Side-chain swaps in a minibinder against a nuclear transport factor 2 family protein

The target is a nuclear transport factor 2 family protein from Bacteroidota.

Target sequence: MKKALLLLLVAISTHGLLQAQTTEDSVKAAVNQLFEGMKTANAGLVKTAFADSAILQTIITRNKEGKTVIRNEAVSAFADFVGKQTAGAADERIQFETIRIDGPLASVWTPYKFYFNGQFSHCGVNSFQLVRLNGQWKIQYLIDTRRKDKCE

Starting binder sequence: QSATAQFYMQMMLRLQKMRKKAKKQLKEAKKKGGGPAAKKLEKMLKILRKLLSAVFDMYQEQLEEEQEEEEEEEEEQ

Folding the sequences together gives this model.
């Protein structure tokens, strides 16, 4: 009786761990699809990584006045830029520092370094909000910082 | 996009084609034992990478300036 209860508790616990792992892996896969699309110059892969209503922004500090400004970019314009490049040109290398998941919501924090045609360009952090839509994780909001030094 | 931003885009595309061709030539030169031809191609690739980085930065800065100008015009209306 005690052995059967212990086996049941282990089975329940391992099922929950496997479910959490596969969900986290699917969130990572959605984020990685964006950067795979960038690296392969695949506009379609970039577009489908985003939800239809997605917002894409960059935080910019202008050195003259130290003023923080937000640059807005349409996903379609960003995807078009990517699609015009040669394969390997847009190479963003990330780390998954934090992943938080609550049902159909995921928040992902990725420090990054961006290389353009093999040359270091800038680094920063990507802050992602993803939503699970029809069983698929899509980027609903992406905002990043950019800097030329103090990269991790 | 403005004509200036499109110019930087075209420069990036041309430089990328030059880089791809030079990388192919370097691979072939290394199969033949390298030597002065490979060294020249390595120097050219280093220059192309730096030029591409600079033009990419100019393109991004141009887009930022264009958005700032549009926002200022809308606020003044």
């Amino acid at each position: 009786m005690k052995k059967a209860l212990l086996l049941l508790l282990v089975a329940i616990s391992t099922h929950g761990l496997l479910q959490a792992q596969t969900t986290e892996d699917s969130v990572k896969a959605a984020v990685n699809q964006l950067f795979e699309g960038m690296k392969t110059a695949n506009a379609g892969l970039v577009k489908t990584a985003f939800a239809d209503s997605a917002i894409l922004q960059t935080i910019i500090t202008r050195n003259k006045e130290g003023k923080t400004v937000i640059r807005n970019e349409a996903v379609s314009a960003f995807a078009d830029f990517v699609g015009k490049q040669t394969a390997g040109a847009a190479d963003e290398r990330i780390q998954f520092e934090t992943i938080r998941i609550d049902g159909p919501l995921a928040s992902v924090w990725t420090p990054y370094k961006f290389y353009f045609n093999g040359q270091f360009s800038h680094c920063g952090v990507n802050s992602f909000q993803l939503v699970r839509l029809n069983g698929q994780w899509k980027i609903q909001y992406l905002i990043d910082t950019r800097r030329k030094d103090k990269c991790e | 996009q403005s004509a200036t931003a499109q110019f930087y885009m075209q420069m990036m595309l041309r430089l990328q084609k030059m880089r791809k061709k030079a990388k192919k030539q370097l691979k072939e030169a290394k199969k033949k034992g390298g030597g002065p031809a490979a060294k020249k191609l390595e120097k050219m690739l280093k220059i192309l990478r730096k030029l591409l980085s600079a033009v990419f930065d100019m393109y991004q800065e141009q887009l930022e300036e264009e958005q700032e100008e549009e926002e200022e015009e809308e606020e003044e209306q």

Every structure and every effect on binding described here comes from computation, not experiment.

Mutant 1. What follows from swapping the binder's F to Y at position 56 and L to W at position 63? F56 rests against target F81, F114 and F116, and L63 against target R71.

Prediction: Predicted affinity falls, so the starting design stays. Y56 keeps the aromatic contacts and W63 adds target E73, but binder Q67 loses its hydrogen bond to the target's I70 backbone. The bulky tryptophan may displace it.

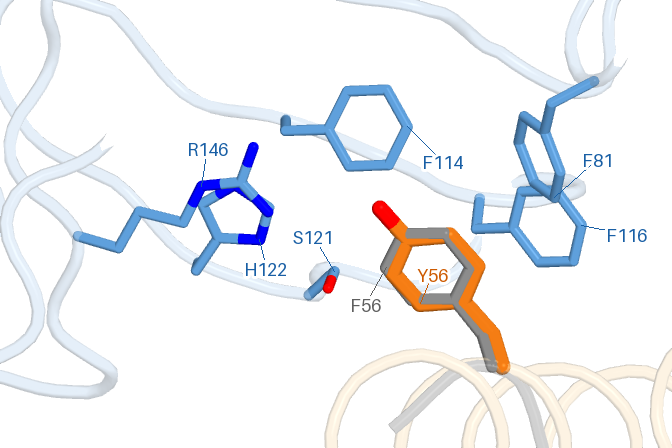
F to Y at position 56, old side chain gray and new orange, with target residues including F81, F114 and F116 in blue. Here and below, any dashes link polar atoms that lie close in one sampled model; a bond that most other predictions lack is treated as absent in the text.

Mutant 2. Binder Y59 touches target F81, while binder Q67 hydrogen-bonds to the target backbone at I70 and N72. What about Y to F at position 59 with Q to E at position 67?

Prediction: Predicted affinity is far lower. F59 still meets target F81, but E67 loses both bonds, perhaps because glutamate lacks the amide's hydrogen donor.

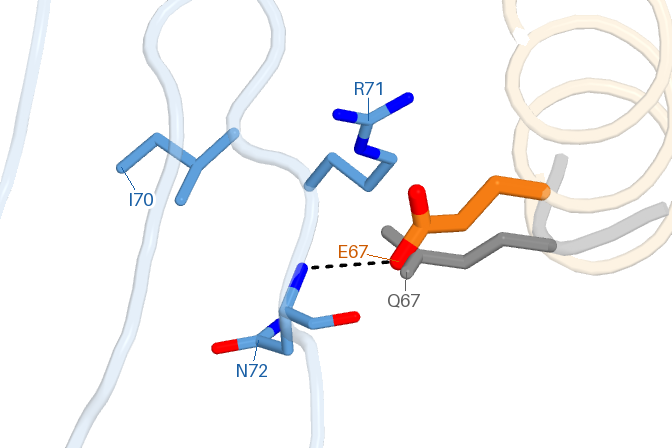
Q to E at position 67, with target I70, R71 and N72.

Mutant 3. Binder L13 lies against target K84, and binder R49 against target G118. How do L to M at position 13 and R to Q at position 49 fare?

Prediction: Predicted affinity rises, and both swaps carry forward. M13 only grazes target K84, while Q49 hydrogen-bonds to the target's N117 backbone. That bond may help, though neither swap is tested alone.

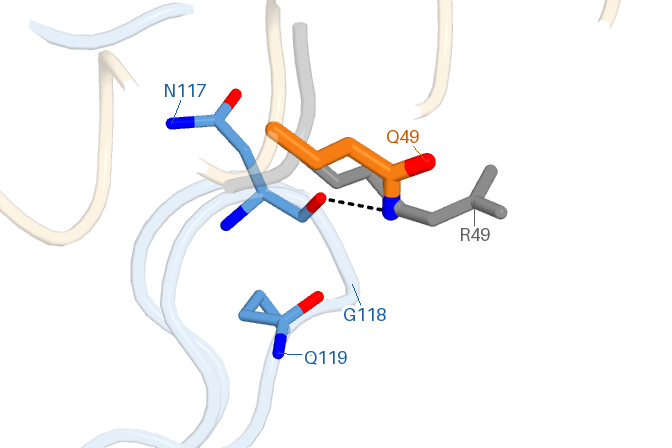
R to Q at position 49, with target N117, G118 and Q119.

Mutant 4. What comes of Q to K at position 16 and E to Y at position 64? Binder Q16 hydrogen-bonds to target Q85, T86 and N117, and binder E64 contacts target I60.

Prediction: Predicted affinity falls sharply, and the binder cannot be placed reliably. Lysine's side chain donates hydrogen bonds but cannot accept them, so it probably fails to reproduce the glutamine's network.

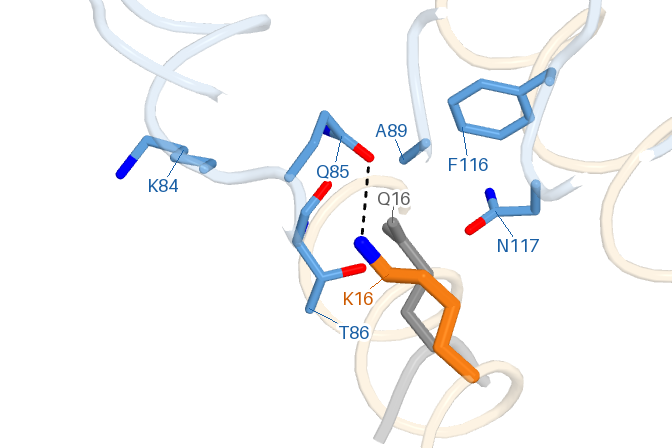
Q to K at position 16, with target Q85, T86 and N117.

Mutant 5. Binder Q16 holds that same network, and binder L63 just brushes target R71. What happens with Q to R at position 16 and L to I at position 63?

Prediction: Predicted affinity is much lower, with no trustworthy pose. Arginine is also a long, charged donor, which suggests this site prefers an amide, although the second swap may contribute.

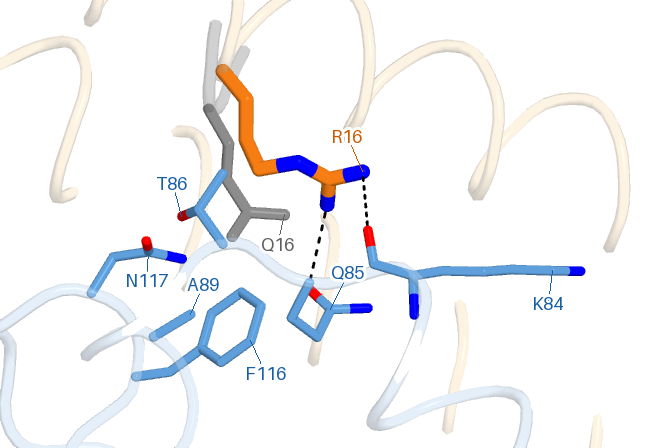
Q to R at position 16, with target Q85, T86 and N117.

Mutant 6. Binder E64 touches target I60, and binder Q67 bonds to the target's I70 and N72 backbone. What do E to K at position 64 and Q to K at position 67 do?

Prediction: They bring a large fall in predicted affinity. The lysines bond to the target backbone at T61 and I70, but the N72 bond goes, as do links from binder Q60 and E68 to target R71 and R62. Positive charge probably sits badly near these arginines.

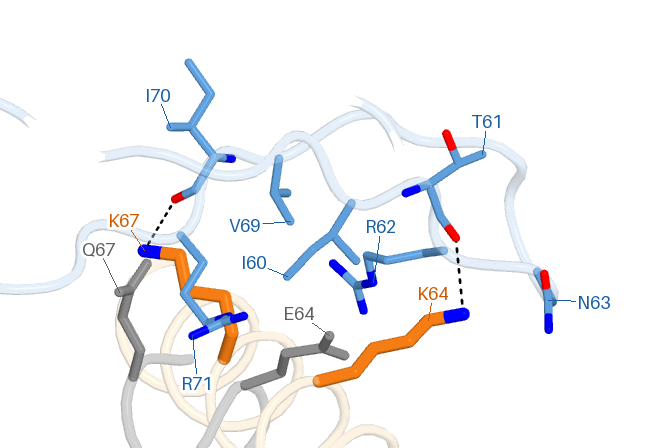
E to K at position 64 and Q to K at position 67, with target I60, R62, I70 and R71.

Mutant 7. Binder Q49 bonds to the target's N117 backbone, and binder E71 skims target I70. How about Q to M at position 49 and E to H at position 71?

Prediction: Predicted affinity is about unchanged, and neither swap is kept. M49 leans on target G118, and H71 has no lasting contact. The bond from position 49 appears dispensable.

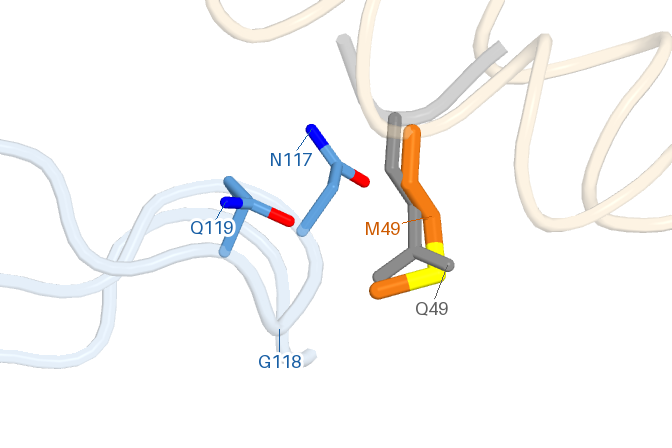
Q to M at position 49, with target N117, G118 and Q119.

Mutant 8. What results from L to E at position 52 and F to W at position 56? Binder L52 covers target F116 and N117, and binder F56 meets the target's three phenylalanines.

Prediction: Predicted affinity falls steeply, and no dependable complex emerges. Burying a charge against target F116 is likely costly, and tryptophan may be too large.

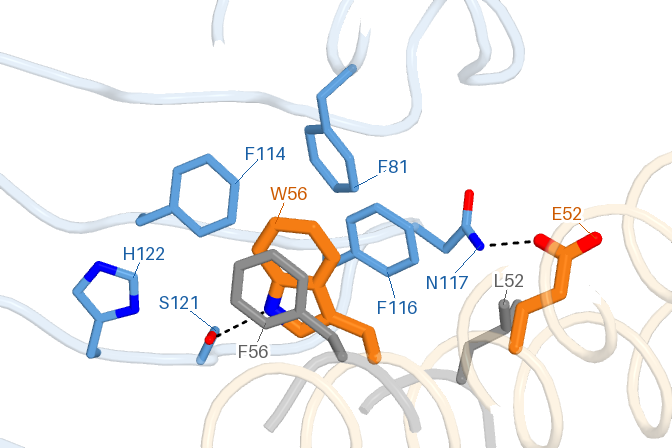
L to E at position 52 and F to W at position 56, with target F81, F114 and F116.

Mutant 9. Binder M9 contacts target F81 and K84, and binder M12 spans target F81 and F116. What of M to E at position 9 and M to R at position 12?

Prediction: Predicted affinity is far lower, and the binder's placement is uncertain. Two charged side chains presumably make a poor cover for the aromatic rings.

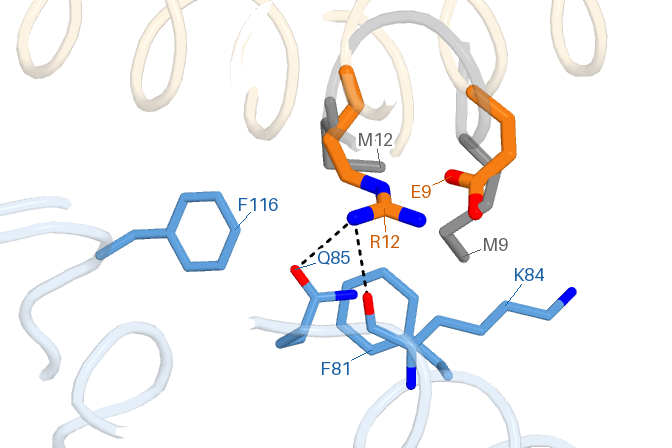
M to E at position 9 and M to R at position 12, with target F81, K84 and F116.

Mutant 10. Binder Y59 sits on target F81, and binder L63 lightly touches target R71. How do Y to F at position 59 and L to F at position 63 compare with the best design so far?

Prediction: Predicted affinity falls a long way. F59 retains its contact and F63 reaches target R71 and E73, but binder Q60 and Q67 lose bonds to target R71 and I70. A ring at 63 may crowd these neighbours, or the missing hydroxyl at 59 may matter.

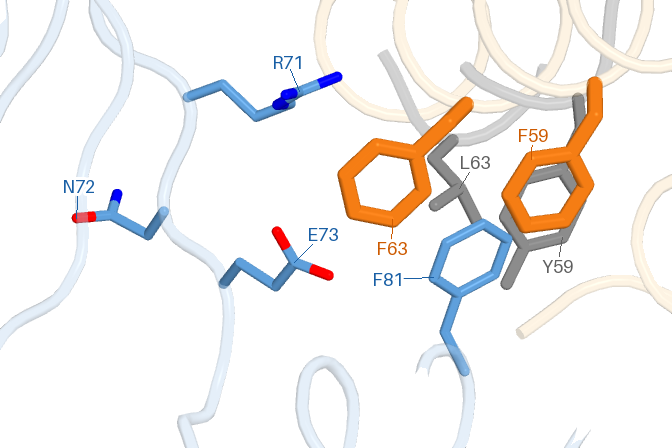
Y to F at position 59 and L to F at position 63, with target R71, E73 and F81.

Mutant 11. What follows from Q to N at position 49 and L to Y at position 52? Both original binder residues touch target N117, and L52 also meets target F116.

Prediction: Predicted affinity is much lower, without a reliable pose. Tyrosine may not fit the leucine's space, though the shorter amide could share the blame.

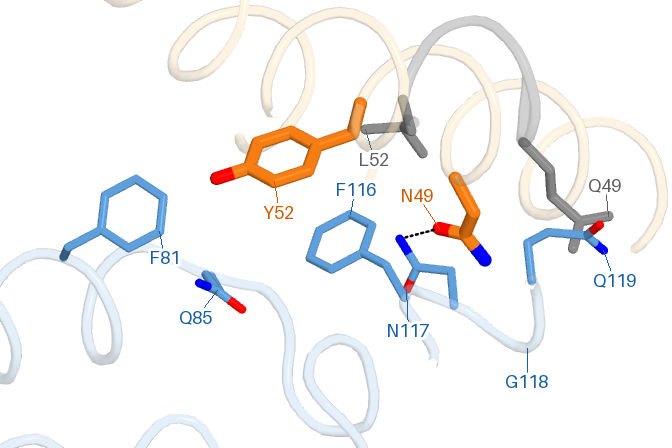
Q to N at position 49 and L to Y at position 52, with target F116 and N117.

Mutant 12. Binder S53 grazes target Q119 and F120, and binder E68 forms a salt bridge with target R62. What about S to T at position 53 and E to P at position 68?

Prediction: Predicted affinity falls. T53 hardly reaches target Q119, P68 loses the bridge, and binder Q67 loses its bond to target I70. Proline probably also distorts the helix.

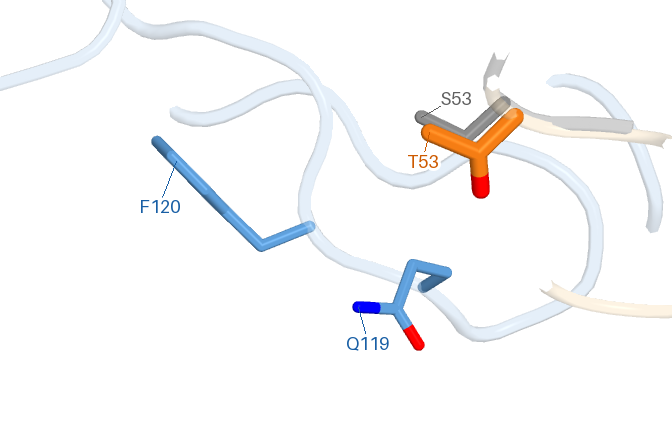
S to T at position 53, with target Q119 and F120.

Mutant 13. Binder F56 lies among the target's phenylalanines, and binder E64 against target I60. What happens with F to Y at position 56 and E to I at position 64?

Prediction: Predicted affinity is higher, making this the best design so far. Both positions keep their partners, and binder E61 gains a salt bridge to target R62, while Q49 loses its backbone bond. Isoleucine may suit the nonpolar I60 better than glutamate does. Y56 also appears in mutant 1, so its accompanying swap seems to matter.

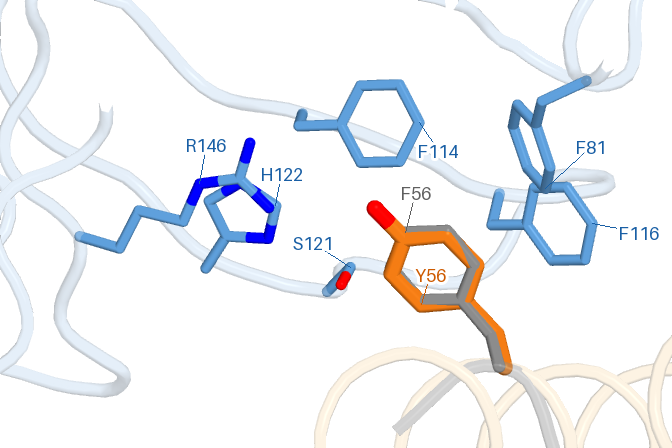
F to Y at position 56, with target F81, F114, F116 and H122.

Mutant 14. How do M to I at position 12 and L to V at position 52 fare? Binder M12 touches target F81 and F116, and binder L52 touches target F116 and N117.

Prediction: Predicted affinity is lower. V52 keeps its partners, but I12 misses target F81, and binder Q16 loses part of its hydrogen-bond network. The shorter, branched side chains probably lack reach.

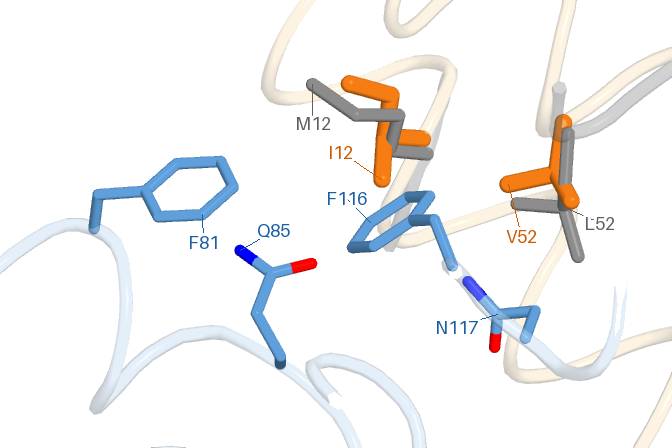
M to I at position 12 and L to V at position 52, with target F81, F116 and N117.

Mutant 15. Binder R19 hydrogen-bonds to target N117, while binder L48 has no regular target partner. What comes of R to A at position 19 and L to I at position 48?

Prediction: Predicted affinity holds roughly level, and the swaps are not kept. Neither new residue makes steady contact, so the arginine's bonds seem to add little.

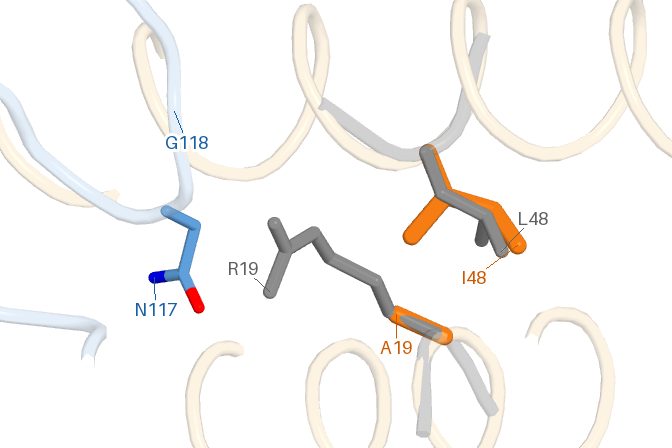
R to A at position 19 and L to I at position 48, with target N117 and G118.

Mutant 16. Binder M12 and L52 both rest on target F116. What do M to V at position 12 and L to T at position 52 do?

Prediction: Predicted affinity falls sharply, leaving no credible pose. Smaller side chains, one of them polar, likely leave the aromatic patch poorly covered.

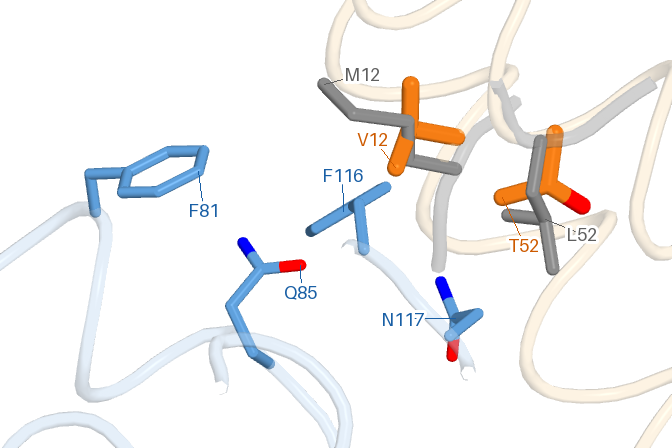
M to V at position 12 and L to T at position 52, with target F81 and F116.

Mutant 17. Binder M9 touches target F81 and K84, and binder D57 pairs with target K148. What results from M to Q at position 9 and D to Y at position 57?

Prediction: Predicted affinity is far lower. Q9 keeps only target K84, and Y57 trades a salt bridge for a glancing touch. Binder Q16 and R19 also lose bonds to target N117. Either swap could be responsible.

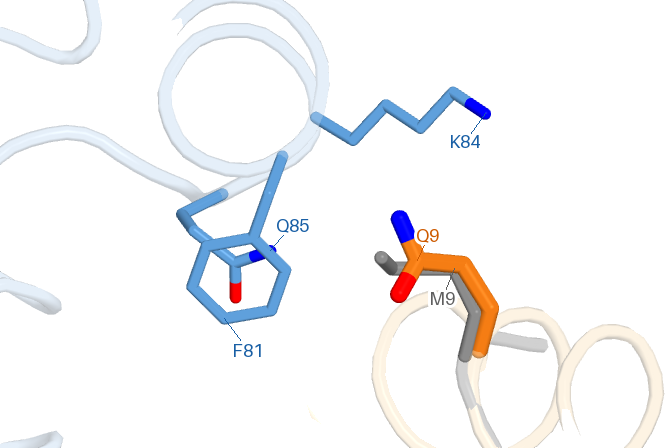
M to Q at position 9, with target F81, K84 and Q85.

Mutant 18. Binder I64 contacts target I60, and binder E66 has no steady target contact. How about I to T at position 64 and E to D at position 66?

Prediction: Predicted affinity rises, and both swaps are kept. T64 still meets target I60 and adds a hydrogen bond to target R71, while binder Q60 gains bonds to target R71 and R146. D66 stays off the interface, so threonine's pairing of methyl and hydroxyl is the likelier, though unisolated, cause.

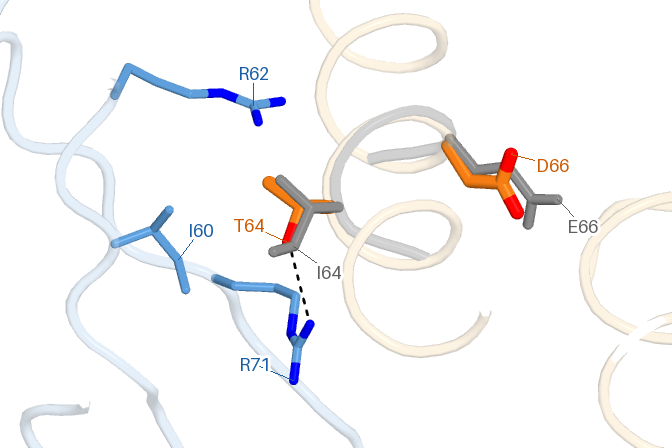
I to T at position 64 and E to D at position 66, with target I60, R62 and R71.

Mutant 18 is the best design overall, with predicted affinity far higher than at the start. It carries M13, Q49, Y56, T64 and D66.

Final binder sequence: QSATAQFYMQMMMRLQKMRKKAKKQLKEAKKKGGGPAAKKLEKMLKILQKLLSAVYDMYQEQLTEDQEEEEEEEEEQ

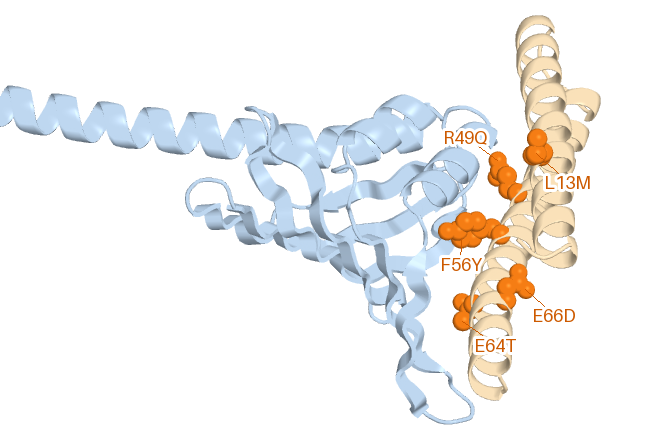
The final complex, target pale blue and binder pale orange, with side chains that differ from the start as orange spheres.

The predictions favor a binder that covers target F81, F114 and F116 with methionines at 9 and 12, leucine at 52, tyrosine or phenylalanine at 56, and tyrosine at 59. Around this core, they favor hydrogen-bonding glutamines at binder positions 16, 60 and 67, threonine at 64, and acidic residues at 57, facing target K148, and at 61 and 68, facing target R62. Binder positions 19, 48 and 71 appear more tolerant.

Although paired swaps leave individual blame uncertain, the predictions disfavor charged, shortened or oversized side chains in the binder's core, positive charge at 16, 64 or 67, aromatic rings at 63, and proline at 68.